Substitutions in a minibinder against an N-acetyltransferase

The target is an N-acetyltransferase: MTIQYLEGKHRFYVPGLAGEPDVAEVTFQREGDNIGIIDHIYVNPNYRGQGIAEHLFELAVEKLKQEGRKIIPVCSYAKVQFERKTHLQHLLVKE

The starting minibinder: SEEMRRLREEFQERLDDLIDEITAIRYKKGGRKEYKKLMEKVRKIKEKLRKIKDPKEFKKVMDEELKKLREELDKAKEELKKQ

Folding the sequences together gives this model.
């Protein structure tokens, strides 16, 4: 079935059925005008294996990129994604 | 239920406002450590509320946890002024 992705202020998420918890989310924060922080990804265990985490990551990166921000990946999933996707590494904040 | 949906929306809105204030302390001297502590608390609050199905219990726990988070944030701001 089609998975619905929604945008919040500090996240992208997949909503649950009415009254149920959200199925998944990626959270991000904004530091000043120029930095984005991708700090957590949650996926309900029953929804694993459907590419949800990767799509959420892509949404967060694109949003922060559109805002002109360099990115700090704090969570392990985001760190691995940047390691694997070399075309995104120019978005990383320099240490 | 519609009541639970509305309560989860209320939680997220109130949480987002606090997160704006929490994130604002990050680049102050000593602020990254305080930011990290407060955001870990945010994650734990979300985990706790995710498990609650009863609207009355959800409202009670939400109000308690957000009040505690506000107090911790205010304490962190005060500690950073000593810097």
């Amino acid at each position: 079935m089609t998975i619905q992705y929604l945008e919040g202020k500090h996240r992208f998420y997949v909503p649950g059925l009415a009254g149920e918890p959200d199925v998944a989310e990626v959270t991000f924060q904004r530091e000043g005008d120029n930095i984005g922080i991708i700090d957590h990804i949650y996926v309900n265990p029953n929804y694993r294996g459907q590419g949800i985490a990767e799509h959420l990551f892509e949404l967060a990166v694109e949003k922060l990129k559109q805002e002109g921000r360099k990115i700090i990946p704090v969570c392990s999933y985001a760190k691995v994604q940047f390691e694997r996707k070399t075309h995104l590494q120019h978005l990383l904040v320099k240490e | 239920s519609e009541e639970m949906r509305r309560l989860r929306e209320e939680f997220q809105e109130r949480l987002d406002d606090l997160i704006d204030e929490i994130t604002a302390i990050r680049y102050k001297k000593g602020g990254r450590k305080e930011y990290k502590k407060l955001m870990e608390k945010v994650r734990k609050i979300k985990e706790k509320l995710r498990k609650i199905k009863d609207p009355k219990e959800f409202k009670k726990v939400m109000d308690e946890e957000l009040k505690k988070l506000r107090e911790e944030l205010d304490k962190a701001k005060e500690e950073l002024k000593k810097q």

All structures here are model-generated, and the effects on binding are predicted from them rather than measured.

1. Q: The starting design is the first template. Its Arg50, in helix 2, rests against the target's Pro21 and Tyr42. What does Arg50→Trp do? A: Predicted affinity falls sharply, so the template is unchanged. Tryptophan keeps the target's Pro21 but trades Tyr42 for Asp22. The binder's Ser1, Met4 and Arg8 also lose contacts with the target loop from Ala18 to Glu20, suggesting that the bulky ring disturbs how this loop meets the binder.

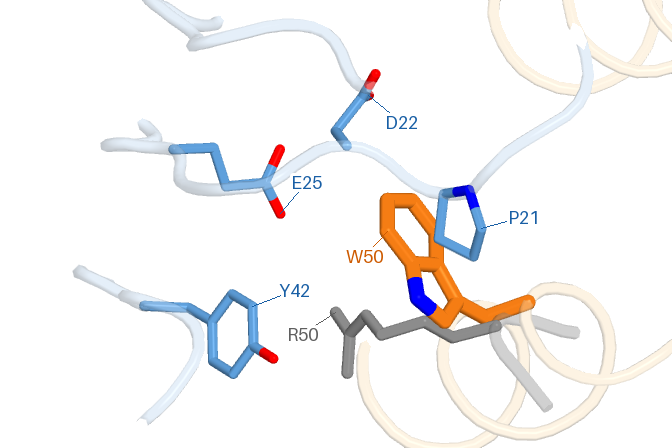
Arg50→Trp, with the old side chain in gray, the new one in orange, and target residues Pro21, Asp22, Glu25 and Tyr42 in blue. Each close-up shows one of several predicted models, with close polar atoms joined by dashes; the discussion ignores those that don't recur across predictions.

2. Q: Also in helix 2, the binder's Arg43 lies against His40 on a target strand. How does Arg43→Tyr fare? A: It ranks about the same, and arginine stays. Tyrosine preserves the His40 contact and hydrogen-bonds to the target's Thr27 and Asp39. These bonds bring no evident gain, perhaps because they only repay the cost of taking polar groups out of water.

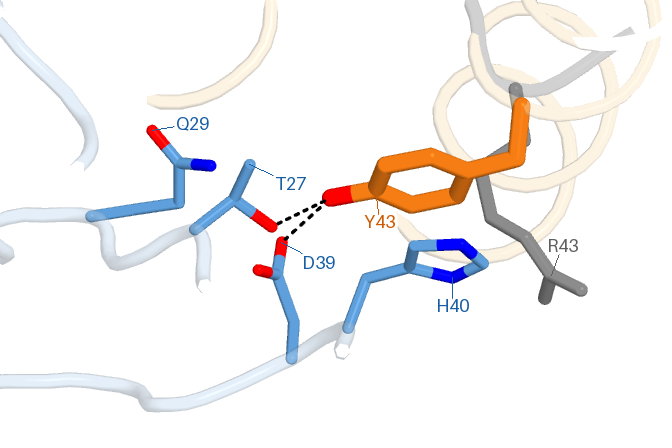
Arg43→Tyr beside target residues Thr27, Gln29, Asp39 and His40.

3. Q: Gln12, in the binder's helix 1, touches the target's Arg11. What follows from Gln12→Lys? A: The substitution is predicted to destabilize the complex greatly and is dropped. Lysine forms a salt bridge with the target's Asp22, but it also puts a positive charge close to Arg11. That repulsion probably outweighs the bridge, and the binder's Ser1, Asp16 and Arg26 lose contacts as well.

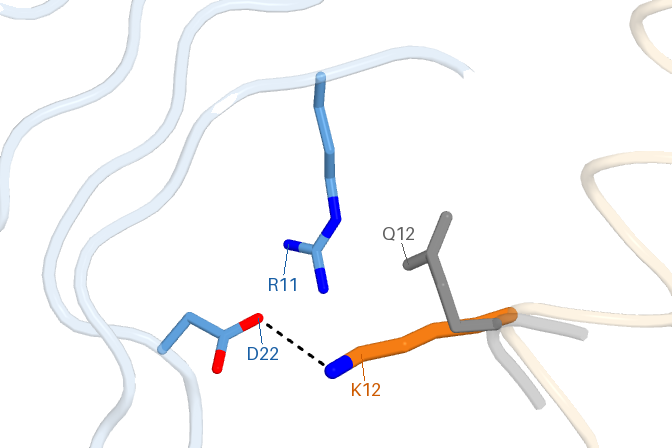
Gln12→Lys with the target's Arg11 and Asp22.

4. Q: The binder's Asp20, in helix 1, forms a salt bridge with the target's Lys9 and a hydrogen bond with His10. What happens with Asp20→Leu? A: Predicted affinity decreases, and the template keeps aspartate. Leucine can make neither polar interaction and finds no lasting partner. New hydrogen bonds from the binder's Tyr27 and Tyr35 to the target's Gly32 backbone and Asp39, respectively, apparently fail to compensate.

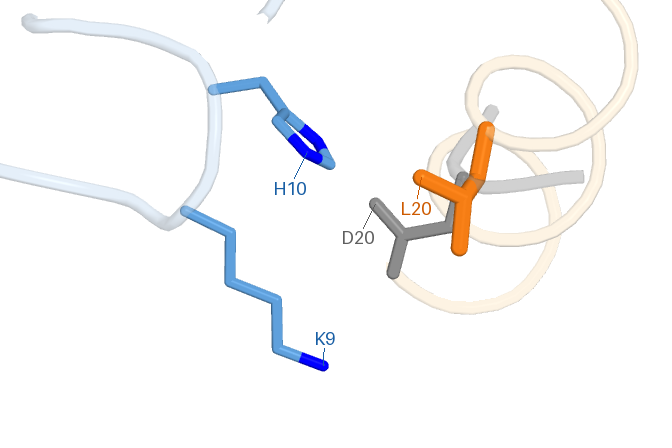
Asp20→Leu near the target's Lys9 and His10.

5. Q: Arg8, in the binder's helix 1, hydrogen-bonds to the backbone of the target's Gly19 and lies along Glu20 and Pro21. How does Arg8→Leu compare? A: It ranks far worse and is set aside. Leucine only grazes Gly19 and Glu20, and probably lacks both the reach and the hydrogen-bond donors this loop needs. Salt bridges appear elsewhere, from binder Arg32 to target Glu95 and from binder Arg50 to target Glu25, without rescuing the design.

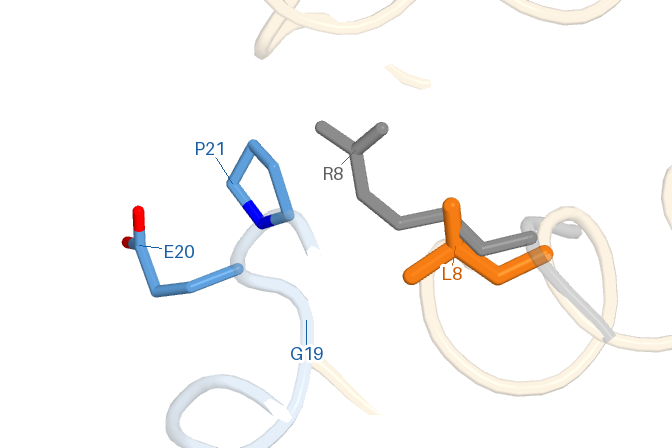
Arg8→Leu alongside target residues Gly19, Glu20 and Pro21.

6. Q: In helix 1, the binder's Asp16 sits against the target's Lys9 and His10. What is the effect of Asp16→Leu? A: This round is predicted to diminish binding greatly, so aspartate remains. Leucine still touches His10 but no longer Lys9. A negative side chain likely suits this basic stretch of the target better than a hydrocarbon does.

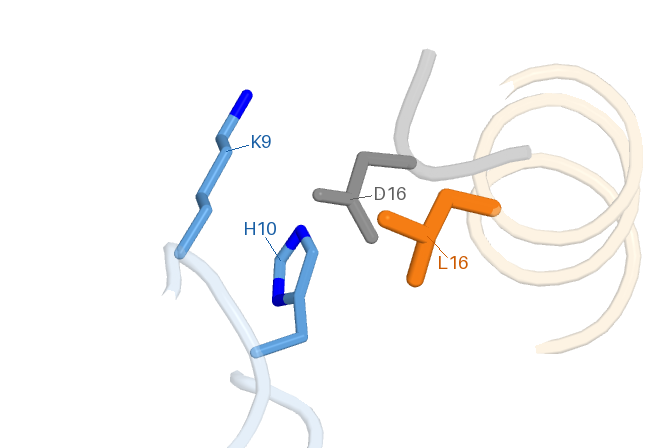
Asp16→Leu with target residues Lys9 and His10.

7. Q: The binder's Gln12 still leans on the target's Arg11 from helix 1. What does Gln12→His do? A: Predicted affinity increases, and this variant becomes the template. Histidine stays against Arg11 and adds a hydrogen bond to it, although the binder's Arg26 fits less closely against the target's Glu31. A neutral histidine ring can accept a hydrogen bond from arginine, which may explain why it suits a spot where positively charged lysine does not.

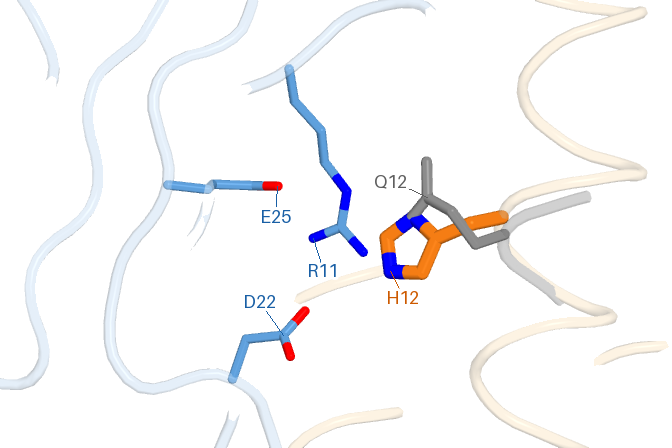
Gln12→His among the target's Arg11, Asp22 and Glu25.

8. Q: At the end of helix 1, the binder's Arg26 makes a salt bridge with the target's Glu31 and touches Ile37. How does Arg26→Trp turn out? A: The design ranks far worse than the template, which keeps arginine. Tryptophan spreads over the target's Glu31, Ile37, Ile72 and Val74, but the salt bridge is gone. Pairing with Glu31's charge seems to be worth more here than a broader nonpolar footprint.

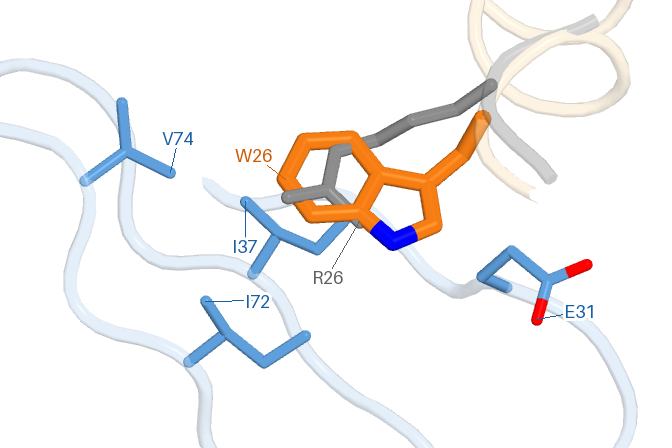
Arg26→Trp with target residues Glu31, Ile37, Ile72 and Val74.

9. Q: Arg43, in the binder's helix 2, contacts the target's His40. What about Arg43→Ser? A: Predicted affinity falls, and the substitution is not kept. Serine hardly reaches His40, while elsewhere the binder's Tyr27 settles against the target's Glu31. Since tyrosine is tolerated at position 43, the likely requirement is enough size to meet His40, with or without a positive charge.

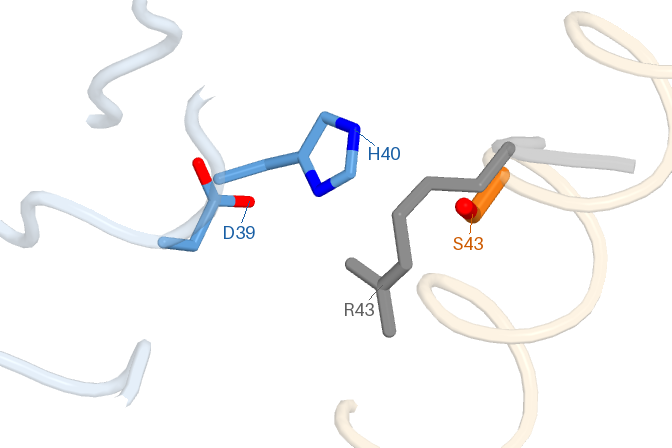
Arg43→Ser near the target's Asp39 and His40.

10. Q: In the template, Thr23 of helix 1 nestles against the target's Gln29 and Glu31. What comes of Thr23→Tyr? A: It is predicted to destabilize the complex markedly, so threonine stays. Of those partners, tyrosine keeps only Gln29. The binder's Asp16 also loses a hydrogen bond to target His10, and its Arg26 leaves target Ile37. The ring may be too large for this spot, unsettling other contacts along the helix.

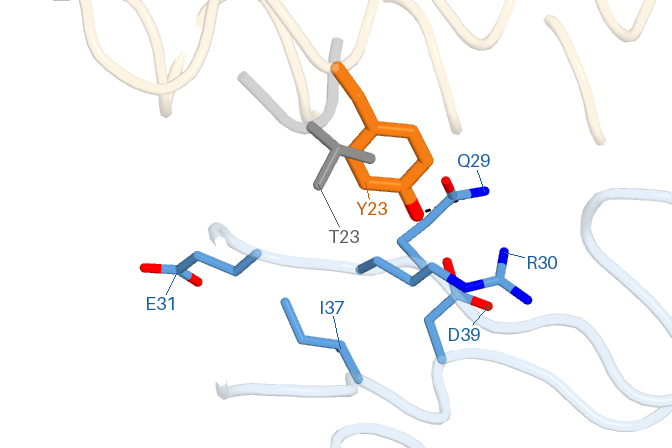
Thr23→Tyr beside target residues Gln29, Arg30, Glu31, Ile37 and Asp39.

11. Q: Near the start of helix 1, the binder's Met4 rests on the target's Gly19. How does Met4→Tyr fare? A: Predicted affinity decreases steeply, and methionine is retained. Tyrosine still meets Gly19, but the binder's Arg8 loses its hydrogen bond to that residue's backbone and its contact with the target's Glu20. The cost therefore looks indirect, with the rigid ring perhaps crowding a useful neighbor.

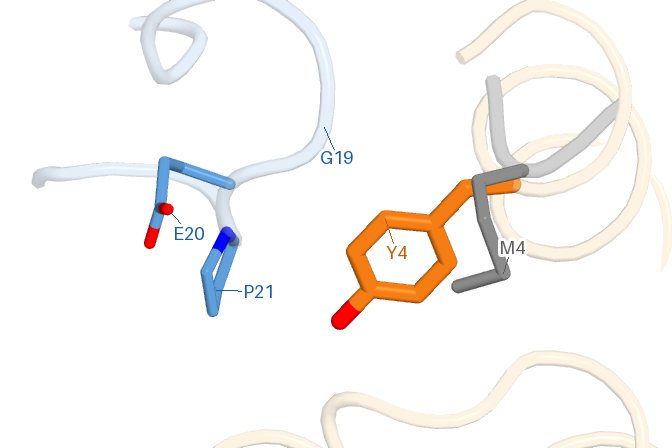
Met4→Tyr with the target's Gly19, Glu20 and Pro21.

12. Q: Lys46, in the binder's helix 2, lies against the target's Glu25 and forms a salt bridge with it. What does Lys46→Leu do? A: This variant ranks far worse and is discarded. The binder shifts on the target, and leucine ends up against target Gln29, Ile37 and Asp39, while binder Arg8 parts from target Glu20. The lost charge pair plausibly helps hold the binder in register.

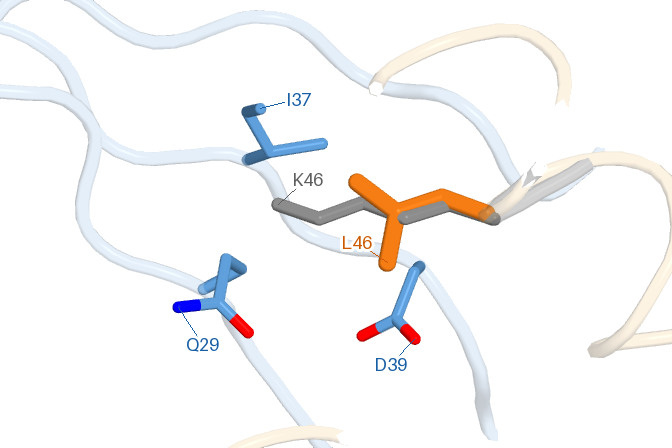
Lys46→Leu with target residues Gln29, Ile37 and Asp39, the old binder overlaid on the new pose.

13. Q: The binder's Tyr27, in the loop after helix 1, only brushes the target's Glu31 in the template. What happens with Tyr27→Pro? A: The substitution is predicted to boost binding and is carried forward alongside His12. Proline makes firmer contact with Glu31. Its ring also restricts the backbone, so it may steady the loop in a shape that fits the target.

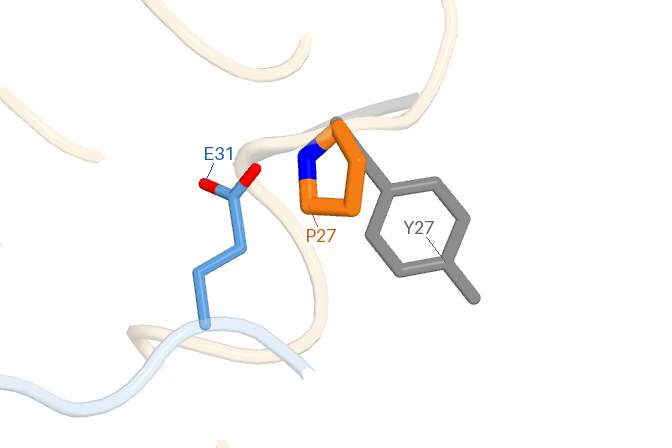
Tyr27→Pro next to the target's Glu31.

14. Q: From helix 1, the binder's Arg26 pairs with the charge of the target's Glu31 and touches Ile37. How does Arg26→Lys compare? A: Predicted affinity falls, leaving the template as it is. Lysine keeps the salt bridge, and the binder's Arg32 also pairs with Glu31, but the Ile37 contact disappears. The binder's Thr23 and Pro27 lose their target contacts too. Taken with the tryptophan round, this suggests that the position needs arginine's reach and shape as well as its charge.

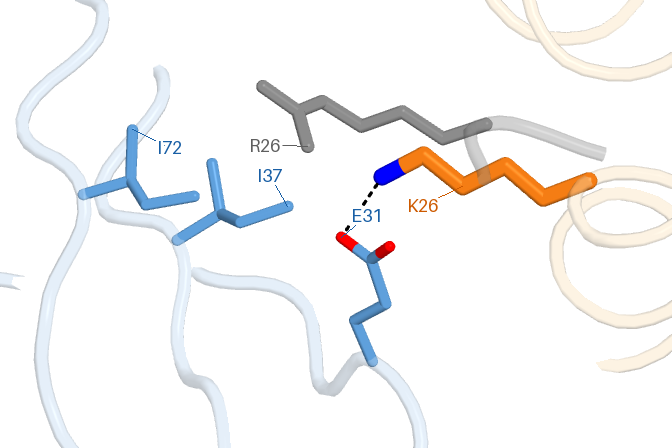
Arg26→Lys with target residues Glu31, Ile37 and Ile72.

15. Q: The binder's Lys46 holds its salt bridge from helix 2 to the target's Glu25. What is the effect of Lys46→Gln? A: It is predicted to diminish binding, so lysine stays. Glutamine hydrogen-bonds to Glu25 but offers no opposite charge. A neutral polar group appears to be a partial replacement, costing less than leucine does in its round.

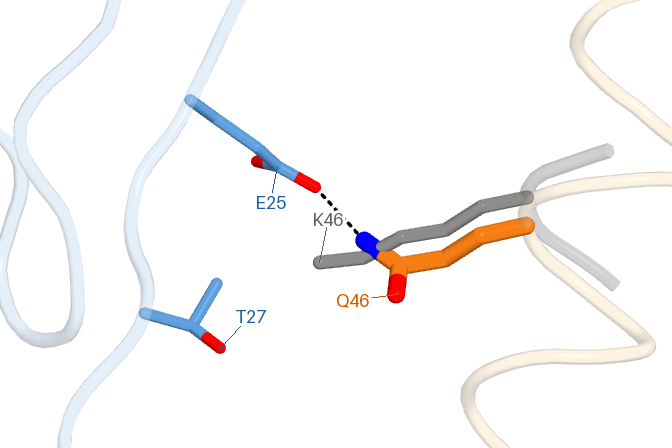
Lys46→Gln near the target's Glu25 and Thr27.

16. Q: Met4, in the binder's helix 1, lies over the target's Gly19. What follows from Met4→Lys? A: Predicted affinity is essentially unchanged, and the template keeps methionine. Lysine makes only glancing contact with Gly19, and binder Arg43 gains a salt bridge to target Asp39. The binder's Arg8 loses touch with target Glu20 but keeps its hydrogen bond to Gly19, which may be why lysine is tolerated at position 4 and tyrosine is not.

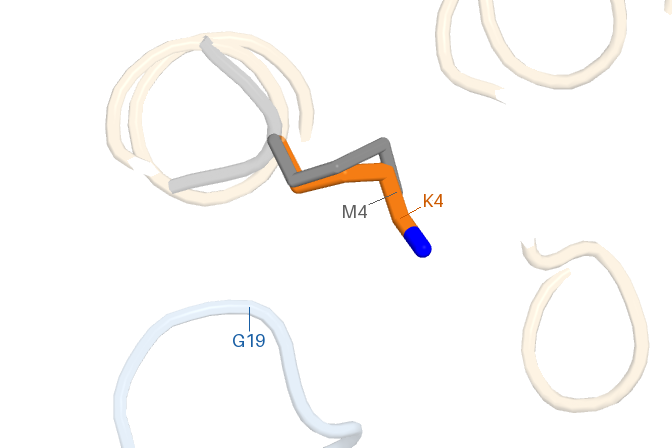
Met4→Lys beside the target's Gly19.

17. Q: In helix 2, the binder's Arg50 sits against the target's Pro21 and Tyr42. How does Arg50→Phe turn out? A: It ranks worse and is not adopted. Phenylalanine keeps both partners, while binder Met39 gains contact with target Gln29 and binder Arg43 loses target His40. These contacts do not clearly explain the result. With both aromatic replacements ranking lower, arginine's charge may matter near the target's acidic Asp22 and Glu25.

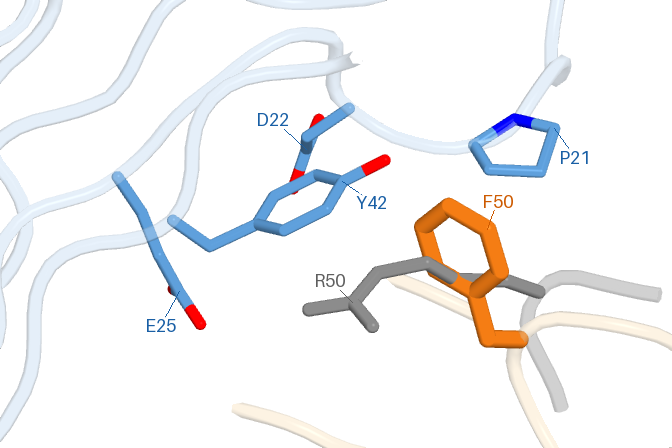
Arg50→Phe among target residues Pro21, Asp22, Glu25 and Tyr42.

18. Q: Ile19, in the binder's helix 1, touches the target's His10. What does Ile19→Leu do? A: Predicted affinity rises, and leucine joins the template. It keeps His10 and also reaches the target's Gln29, which the binder's Met39 now contacts as well. Leucine branches farther from the backbone than isoleucine, which probably lets the same bulk fill this space better.

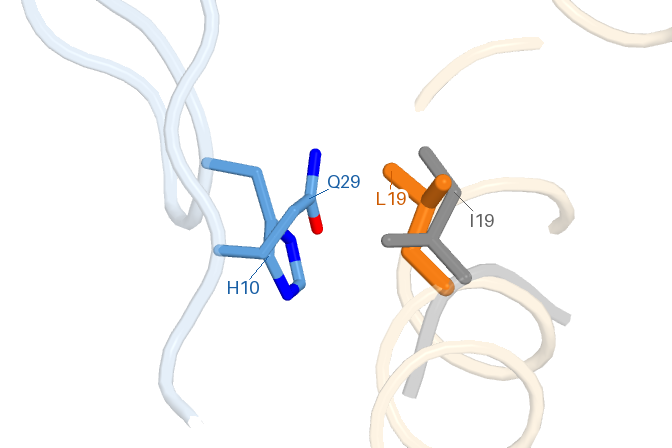
Ile19→Leu with the target's His10 and Gln29.

The best design overall carries Gln12→His, Tyr27→Pro and Ile19→Leu. It ranks far better than the starting design, and its interface is predicted with confidence.

Its sequence: SEEMRRLREEFHERLDDLLDEITAIRPKKGGRKEYKKLMEKVRKIKEKLRKIKDPKEFKKVMDEELKKLREELDKAKEELKKQ

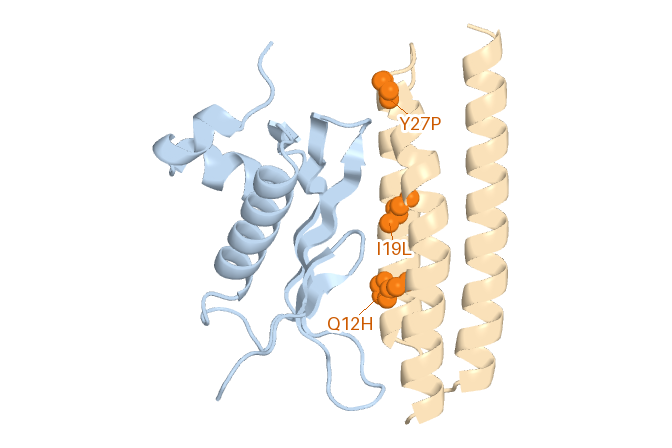
The whole final complex, with the target in pale blue, the binder in pale orange and the side chains that differ from the start as orange spheres.

Against this target, the predictions favor a largely polar binding face with well-matched charges. On binder helix 1, they favor arginine at position 8 to hydrogen-bond to the target's Gly19 backbone, histidine at 12 to partner its Arg11, and aspartates at 16 and 20 facing its Lys9 and His10. Around the target's Gln29 and Glu31, they prefer a close fit from the binder's modestly sized Leu19, Thr23 and Pro27, with Arg26 supplying both a salt bridge to Glu31 and contact with target Ile37.

On binder helix 2, the predictions favor lysine at 46 to pair with the target's Glu25, and arginine at 50 against its Pro21 and Tyr42. Binder position 43 is more permissive, accepting arginine or tyrosine, both long enough to meet target His40. Position 4, back on helix 1, likewise accepts either flexible methionine or lysine.

The changes to avoid in the binder, by these predictions, are lysine at 12, leucine in place of the charged residues at 8, 16, 20 and 46, a very short side chain at 43, and aromatic rings at 4, 23, 26 and 50. Even lysine at 26 or glutamine at 46 lowers predicted affinity. The favored substitutions add a contact while leaving the existing salt bridges and hydrogen bonds in place.